# Designing a minibinder against Anolis vipericidin, mutant by mutant

The target is vipericidin from Anolis: MERCWVSLLLLGSVSANVFLRDTPPLSYNKAQVAVVKQFNIEATPPNLYRLVSADPVPKWNPTSSDFQSFPLKIKETVCHGDPEKIKVDKCAFKANGITQTCTAGYQYKGGNPPKAQTFILCKKVK

The starting design is an 80-residue minibinder: SLRERLRRLIRRYARRHSPEVARIFERLIEAFFERFGDDEDDDDDEEEFTLAARSSDGNPDARELARELRELLRRVARRQ

Backbone model:
């Protein structure tokens, strides 16, 4: 019957969720996206945050085993909902939205499959 | 100093977890205060820090330690 198609769609949904998550090693841009998404997941804000600015890091090395930290600024958007499903880079900033200053971190762990850790520490401005 | 108290608290609590992860959090906190200033004498009620960590393989250890350290940061920031 058609039940194998339904099963494939369910497996496809699971695979799509895994596929949408960036796999290490992460470029600097991908690390920025990852830590902002991580902030939204952990802080569970009513309005999702989006990157405002991050300084360039010319010596970023996606496969370095050394801890690499970088500053960034994030701000509330008008978007609500699941940070796993919403791409906040399309969200408009909320007027008078809360801004936070952050230091993020990245460390590549290597291995097969390759592994990495991401870190973020933020504080509200004001 | 707030930085020194944070270092001691991180080392004391992280001893039960991982010296490597504790060292990473120490570096992250130091980088934050070096960049954004030290509020060691500030008594205002702005204690809301968000500290998060994640392993790409889904291992919860770093995330759980980050949550525990977030609570300690809030206590230290309030006890000025």
């Amino acid at each position: 019957m058609e039940r194998c198609w339904v099963s494939l769609l369910l497996l496809g949904s699971v695979s799509a969720n895994v596929f949408l998550r960036d796999t290490p090693p992460l470029s600097y841009n991908k690390a920025q996206v990852a830590v902002v998404k991580q902030f939204n997941i952990e802080a569970t804000p009513p309005n999702l945050y989006r990157l405002v600015s991050a300084d360039p890091v010319p010596k970023w090395n996606p496969t370095s085993s050394d801890f690499q930290s970088f500053p960034l600024k994030i701000k509330e958007t008008v978007c609500h909902g699941d940070p796993e499903k919403i791409k906040v880079d399309k969200c408009a900033f909320k007027a008078n939205g809360i801004t936070q200053t952050c230091t993020a971190g990245y460390q590549y762990k290597g291995g097969n499959p390759p592994k990495a850790q991401t870190f973020i520490l933020c504080k509200k401005v004001k | 100093s707030l930085r020194e108290r944070l270092r001691r608290l991180i080392r004391r609590y992280a001893r039960r977890h991982s010296p490597e992860v504790a060292r990473i959090f120490e570096r992250l906190i130091e980088a934050f205060f070096e960049r954004f200033g030290d509020d060691e004498d500030d008594d205002d009620d702005e204690e809301e820090f968000t500290l998060a960590a994640r392993s790409s393989d889904g291992n919860p250890d770093a995330r759980e330690l980050a949550r525990e350290l977030r609570e300690l940061l809030r206590r230290v920031a309030r006890r000025q």

The site centres on a strand near the target's C-terminus. The binder lays its own strand alongside it, with Thr50, Ala52 and Arg54 forming backbone hydrogen bonds to the target's Cys122, Ile120 and Thr118. The binder's second helix covers the adjoining sheet face, including target Phe67, Thr103, Phe119 and Leu121, while its third helix forms salt bridges with target Glu42.

All structures and outcomes here are computed predictions, not measurements. Every mutation is in the binder, and each mutant is built from, and compared with, the best design so far.

## Mutant 1: position 49

Q: What does tyrosine in place of Phe49, on the binder's strand, do?

A: Predicted affinity rises, and the mutation is kept. Phenylalanine rests against the target's Leu121 and Lys123, whereas tyrosine contacts only Lys123 in this model. A ring with a polar hydroxyl may suit a lysine neighbour, though no new hydrogen bond appears to explain the gain.

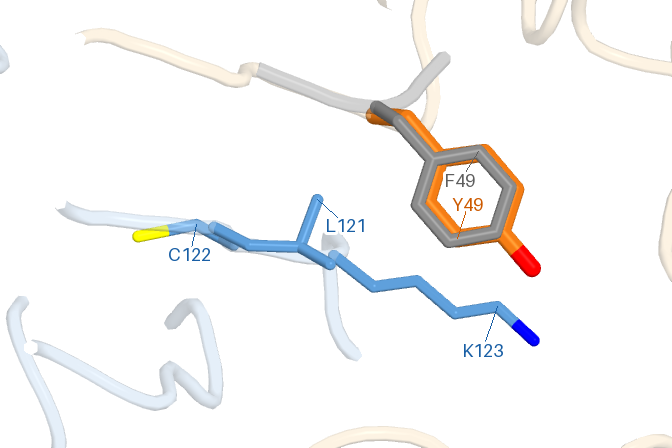
Tyrosine (orange) in place of Phe49 (gray), with target Leu121, Cys122 and Lys123 in blue. Only one of the repeated predictions is pictured each time, with dashes for its possible hydrogen bonds; some don't hold up in repeat predictions, and the text doesn't count them.

## Mutant 2: position 32

Q: How does the second helix take histidine in place of Phe32?

A: The predicted effect is negative, so Phe32 stays. Its ring spans the target's Cys102, Thr103, Leu121, Cys122 and Lys123. The smaller, more polar histidine hydrogen-bonds to Thr103 but covers only Thr103 and Leu121. Elsewhere, binder Ser55 loses its hydrogen bond to target Gln117, and binder Arg67 its salt bridge to target Glu42. The new bond apparently cannot repay these losses.

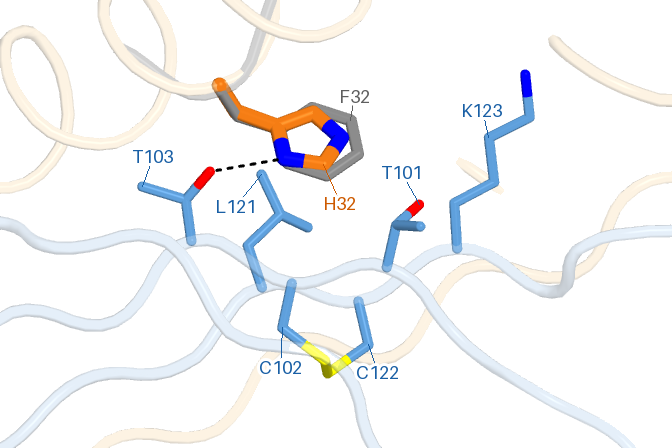
Histidine in place of Phe32, near target Cys102, Thr103, Leu121 and Lys123.

## Mutant 3: positions 53 and 54

Q: What happens on the strand with phenylalanine in place of Ala53 and valine in place of Arg54?

A: The modelled interface deteriorates, and both are dropped. Phe53 reaches target Gln117 as well as Phe119, and Val54 keeps arginine's contact with target Gln38 and backbone pairing with Thr118. Binder Arg67 loses its salt bridge to target Glu42, but the local contacts offer no clear cause.

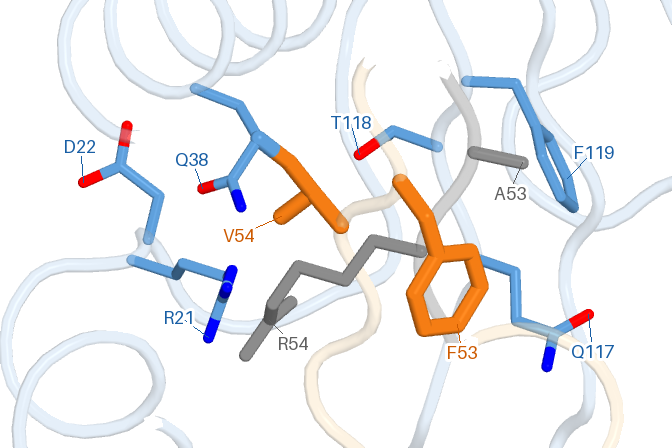
Phenylalanine in place of Ala53 and valine in place of Arg54, with target Gln38, Gln117, Thr118 and Phe119.

## Mutant 4: position 74

Q: What is the effect of glutamate in place of Arg74, in the third helix?

A: Predicted affinity is about the same, and Arg74 remains. Neither side chain has a lasting contact with the target, which probably explains why reversing the charge matters so little.

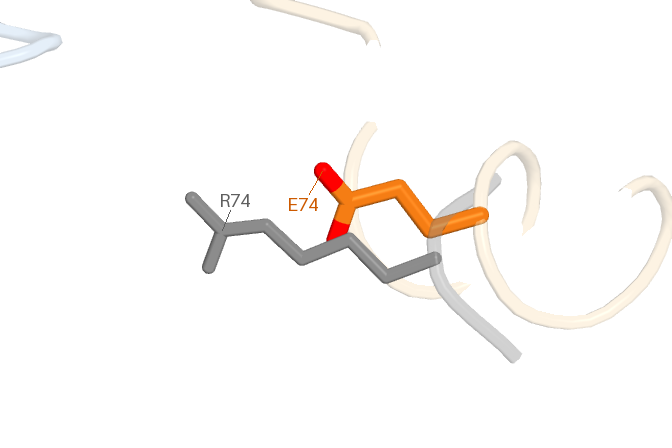
Glutamate in place of Arg74, with no target residue near enough to show.

## Mutant 5: positions 50 and 51

Q: How does the strand respond to serine in place of Thr50 and glycine in place of Leu51?

A: The pair is predicted to destabilize the complex greatly and is discarded. Thr50 normally sits against target Phe39 and Ala43, and Leu51 against target Leu121. The mutant cannot be placed reliably on the target, so its contacts are unknown. Both mutations remove nonpolar surface, and flexible glycine may also loosen the strand, but their effects cannot be separated.

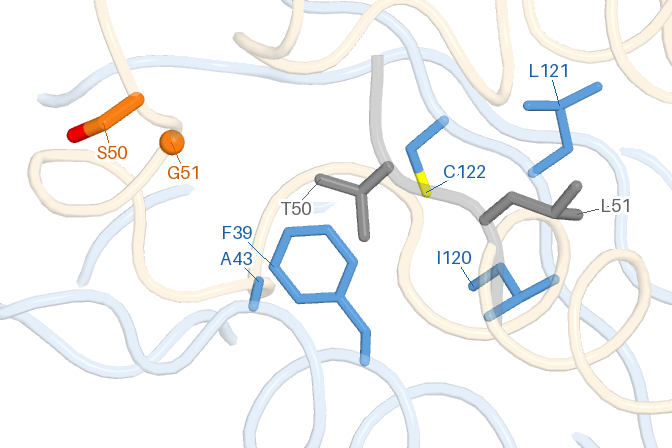
Serine in place of Thr50 and glycine in place of Leu51, overlaid on the earlier design's pose near target Phe39, Ala43 and Leu121.

## Mutant 6: position 28

Q: What about tyrosine in place of Leu28, in the second helix?

A: This is a far poorer predicted binder, so Leu28 stays. Leucine nestles among the target's Phe67, Thr103, Ala104, Phe119 and Leu121. With tyrosine, no trustworthy arrangement of the complex emerges. A longer, rigid side chain with a polar tip plausibly fits badly in this mostly hydrophobic hollow.

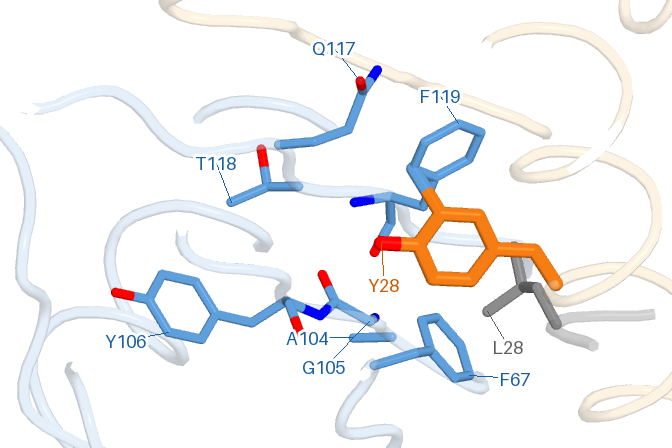
Tyrosine in place of Leu28, with target Phe67, Ala104, Gly105 and Phe119.

## Mutant 7: positions 32 and 62

Q: What comes of histidine in place of Phe32 together with glutamine in place of Ala62, in the third helix?

A: Predicted affinity falls sharply, and neither is kept. His32 again trades broad packing for a hydrogen bond to target Thr103. Ala62 only grazes target Gln117 and Phe119, while glutamine lies against Gln117 and hydrogen-bonds to it. Binder Arg35 gains bonds to target Ser69, but binder Ser55 and Arg67 lose the same links as in mutant 2. These exchanges leave the size of the drop unexplained.

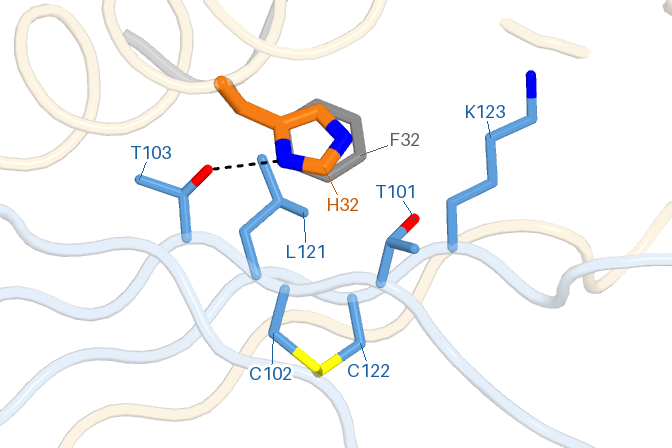
Histidine in place of Phe32, beside target Thr103, Leu121, Cys122 and Lys123.

## Mutant 8: position 24

Q: What does proline in place of Ile24 do in the second helix?

A: The modelled interface improves greatly, making this the best design so far. Isoleucine touches the target's Phe67, Gln107 and Phe119; proline keeps just the aromatic partners. Binder Ala52 gains contact with target Gln38, while binder Arg67 loses its salt bridge to target Glu42. Proline often disrupts helices but can be tolerated near their start, and its compact ring may seat this one better. The contacts alone do not account for so large a gain.

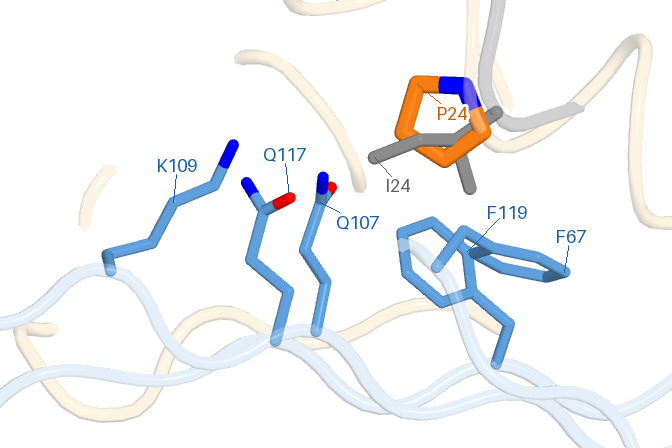
Proline in place of Ile24, with target Phe67, Gln107 and Phe119.

## Mutant 9: positions 32 and 52

Q: What comes of histidine in place of Phe32 together with phenylalanine in place of Ala52, on the strand?

A: The pair is predicted to stabilize the complex, and both are carried forward. His32 makes its familiar trade of packing for a bond to target Thr103. Ala52 touches target Gln38 and Glu42, whereas Phe52 spreads across Phe39, Glu42, Ala43 and Ile120, keeping the backbone pairing. Binder Glu47 gains contact with target Lys123, and binder Arg70 loses its salt bridge to target Glu42.

Filling the space between the target's helix and strand is a plausible benefit. However, neither mutation is tested alone in the proline-bearing design, so the credit belongs to the pair.

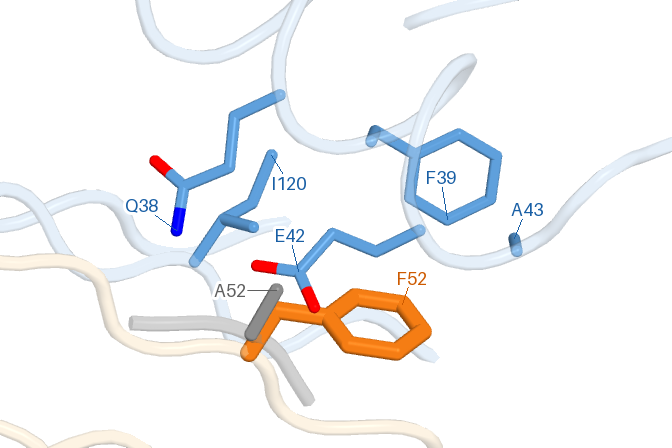
Phenylalanine in place of Ala52, with target Gln38, Phe39, Glu42, Ala43 and Ile120.

## Mutant 10: position 45

Q: How does the loop before the strand take glutamate in place of Asp45?

A: The predicted effect is neutral, and Asp45 stays. Either acid merely brushes target Lys126, so the extra length seems to offer little. Binder Glu47 loses its packing against target Lys123 without evident cost.

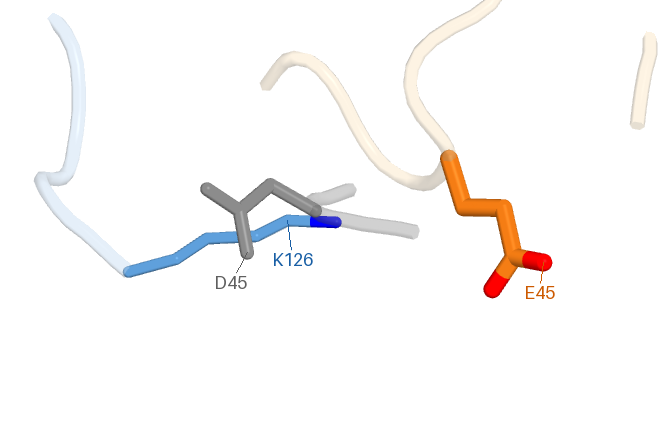
Glutamate in place of Asp45 near target Lys126, with the earlier binder overlaid on the new pose.

## Mutant 11: positions 24 and 50

Q: What follows from phenylalanine in place of the binder's Pro24 and asparagine in place of Thr50?

A: The predicted effect is strongly negative, and both are rejected. Phe24 keeps target Phe119 but exchanges Phe67 for Gln107. Asn50 retains threonine's contact with target Phe39 and backbone bond to Cys122. Binder Leu28 loses target Leu121, and binder Ser55 its bond to target Gln117. The bulky ring may displace the helix, and asparagine generally suits strands less well than threonine; either could contribute.

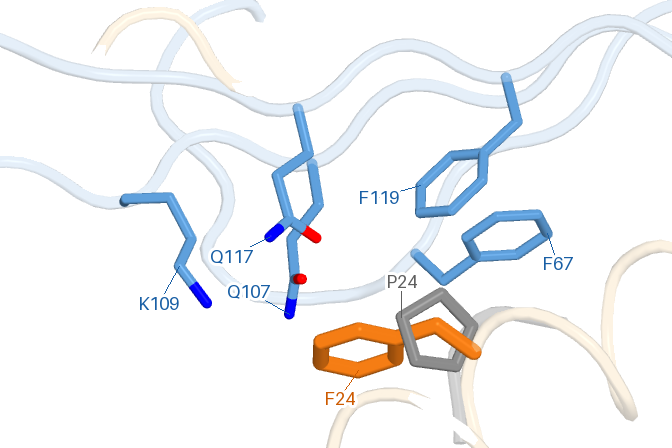
Phenylalanine in place of binder Pro24, with target Phe67, Gln107 and Phe119.

## Mutant 12: positions 47 and 54

Q: What about valine in place of Glu47, in the loop, and lysine in place of Arg54, on the strand?

A: Predicted affinity holds level, and neither is adopted. Val47 still touches target Lys123 but cannot form glutamate's salt bridge. Lys54 gives up contact with target Gln38 while keeping the backbone bond to Thr118. The lost side-chain interactions appear dispensable.

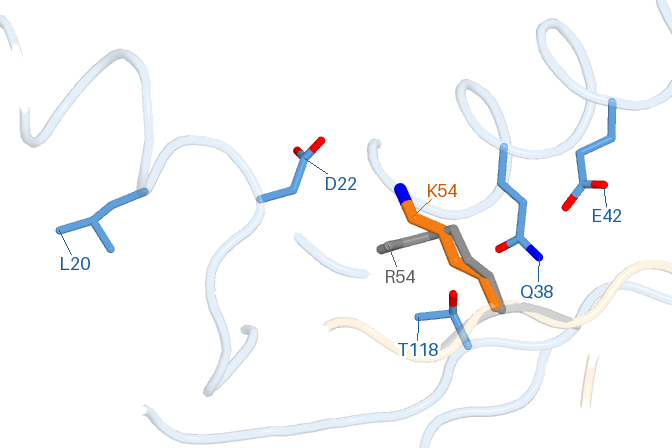
Lysine in place of Arg54, with target Gln38, Glu42 and Thr118.

## Mutant 13: positions 45 and 47

Q: How does the loop fare with glutamate in place of Asp45 and valine in place of Glu47?

A: The modelled interface is about as good as before, so the pair is set aside. Position 45 shifts its glancing contact from target Lys126 to Val125, and Val47 again touches target Lys123 without a salt bridge. Charge pairs at an interface's edge often add little because water competes for them, which may apply here.

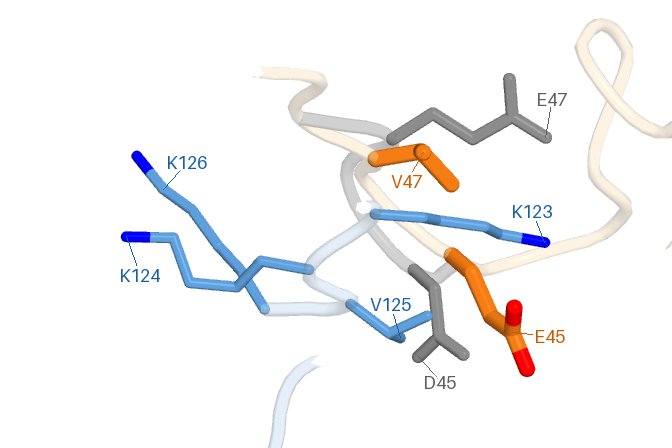
Glutamate in place of Asp45 and valine in place of Glu47, along target Lys123 to Lys126.

## Mutant 14: positions 48 and 50

Q: What do asparagine in place of Glu48 and valine in place of Thr50 do on the strand?

A: The mutant is a poorer predicted binder and is dropped. Asn48 keeps the packing and backbone bond with target Lys124 but loses the salt bridge. Val50 preserves threonine's contacts and adds packing against target Cys122. Binder Glu47 also lets go of target Lys123. Weaker attraction to these lysines is a reasonable suspect, although valine's part is not isolated.

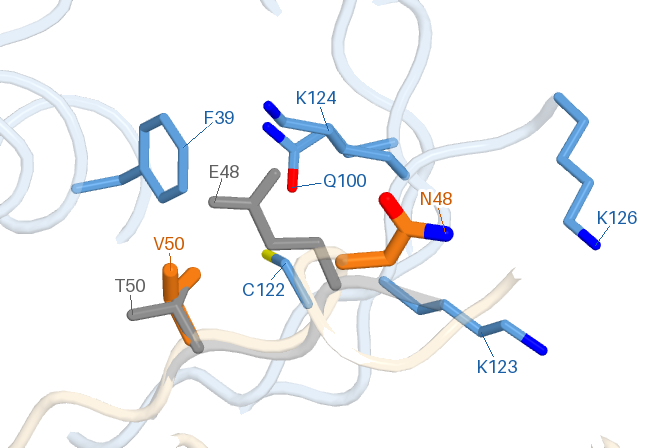
Asparagine in place of Glu48 and valine in place of Thr50, with target Phe39, Cys122, Lys123 and Lys124.

## Mutant 15: position 54

Q: What does lysine in place of Arg54 do alone?

A: Predicted affinity is essentially unchanged, and Arg54 stays. Contact with target Gln38 disappears while the backbone bond to Thr118 persists, as in mutant 12. Either long, positive side chain seems acceptable.

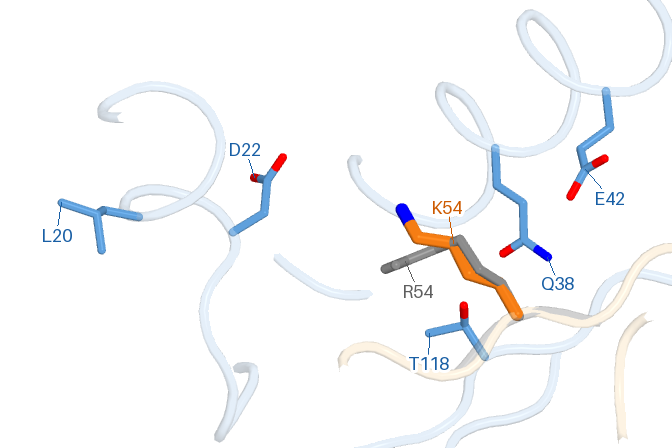
Lysine in place of Arg54, near target Leu20, Asp22, Gln38 and Thr118.

## Mutant 16: position 52

Q: How does the strand take leucine in place of Phe52?

A: Predicted affinity falls, so Phe52 is retained. Leucine still meets target Phe39, Glu42 and Ile120, but touches Gln38 instead of Ala43. A new salt bridge from binder Asp42 to target Lys123 does not make up the difference. The larger, flat ring probably fills this space more fully.

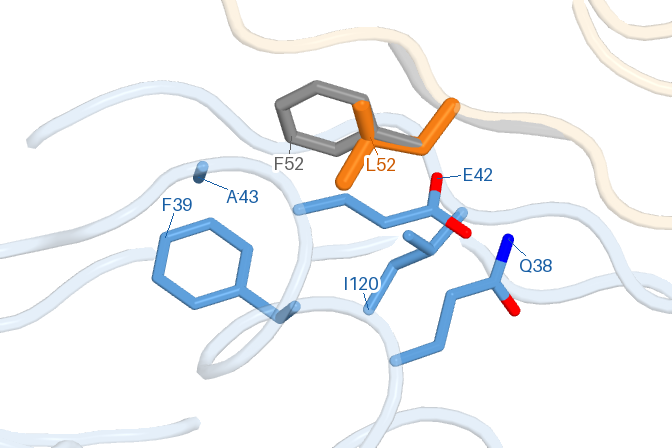
Leucine in place of Phe52, with target Gln38, Phe39, Glu42, Ala43 and Ile120.

## Mutant 17: positions 36 and 62

Q: What happens with tyrosine in place of Phe36, in the second helix, and valine in place of Ala62, in the third?

A: This is a comparable predicted binder, and neither mutation is kept. Either ring rests on target Thr101, and valine, like alanine, only skims target Gln117. The packing is much the same, and losing binder Ser55's hydrogen bond to Gln117 carries no apparent penalty.

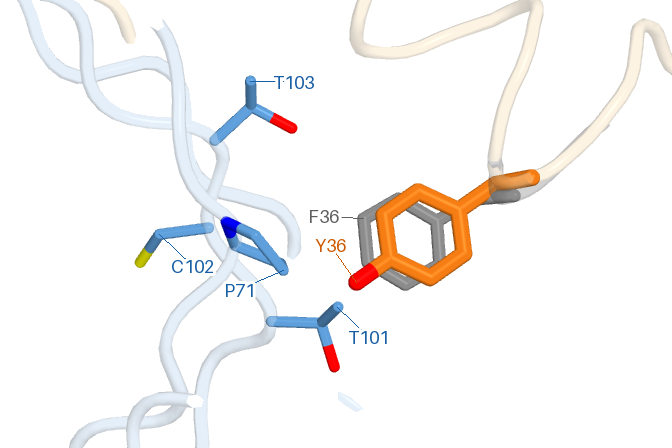
Tyrosine in place of Phe36, with target Pro71, Thr101, Cys102 and Thr103.

## Mutant 18: position 62

Q: And valine in place of Ala62 by itself?

A: The predicted effect is again neutral, so Ala62 remains. Contact with target Gln117 stays marginal, and binder Ser55 again loses its hydrogen bond there, suggesting that this bond contributes little.

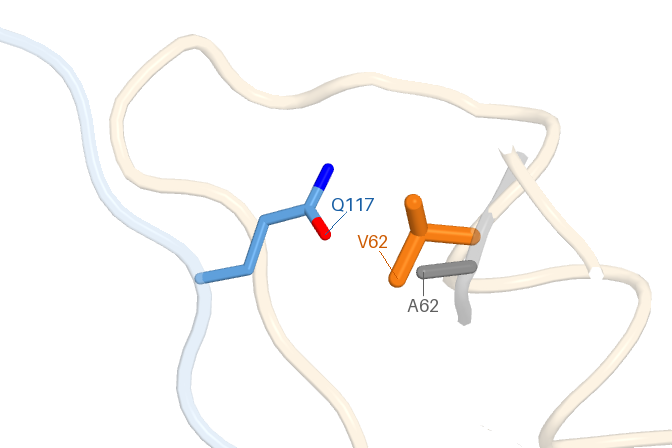
Valine in place of Ala62, beside target Gln117.

## Mutant 19: position 25

Q: What does isoleucine in place of Phe25 do in the second helix?

A: The modelled interface deteriorates severely, and Phe25 stays. Both side chains touch target Phe119, and binder Phe52 even gains contact with target Gln38, so the contacts do not explain the loss. Ring-to-ring packing may matter, or phenylalanine may support the binder's own fold.

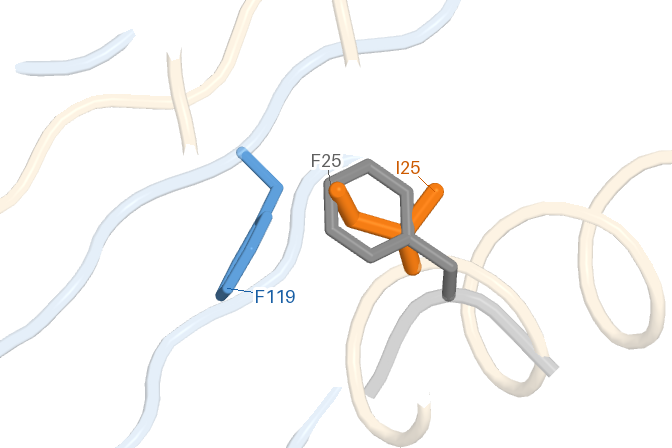
Isoleucine in place of Phe25, beside target Phe119.

## The final design

The best design overall is mutant 9, a far better predicted binder than the start. It carries proline in place of Ile24, histidine in place of Phe32, tyrosine in place of Phe49 and phenylalanine in place of Ala52.

Its sequence is: SLRERLRRLIRRYARRHSPEVARPFERLIEAHFERFGDDEDDDDDEEEYTLFARSSDGNPDARELARELRELLRRVARRQ

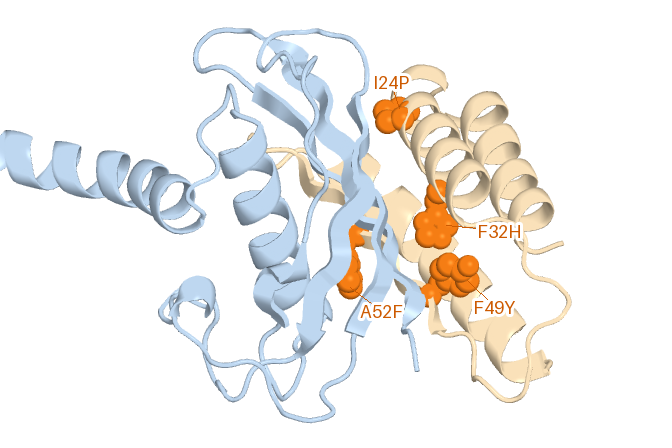
The whole final complex, with the target pale blue, the binder pale orange and side chains that differ from the start as orange spheres.

## What this target wants from a binder

The predictions favor a binder strand paired backbone to backbone with the target's Thr118 to Lys124. Along it, they favor Tyr49 beside target Lys123 and a large aromatic at position 52, reaching target Phe39, Ala43 and Ile120. An acid at 48 facing target Lys124, threonine at 50 and leucine at 51 look worth keeping, though that evidence comes from paired mutations.

On the binder's second helix, the predictions favor compact Pro24, aromatic Phe25 and aliphatic Leu28 over the hydrophobic patch around target Phe67 and Phe119. Histidine at 32 is conditional: it features in a predicted gain only alongside binder Pro24 and Phe52.

The changes tried at binder positions 36, 45, 47 and 74 make little predicted difference. The ones to avoid are tyrosine at 28, isoleucine at 25, trimming 50 and 51 together, and the pairs Phe24 with Asn50, Phe53 with Val54, and His32 with Gln62. Overall, the predictions favor well-fitted nonpolar packing around an intact strand more consistently than extra side-chain hydrogen bonds.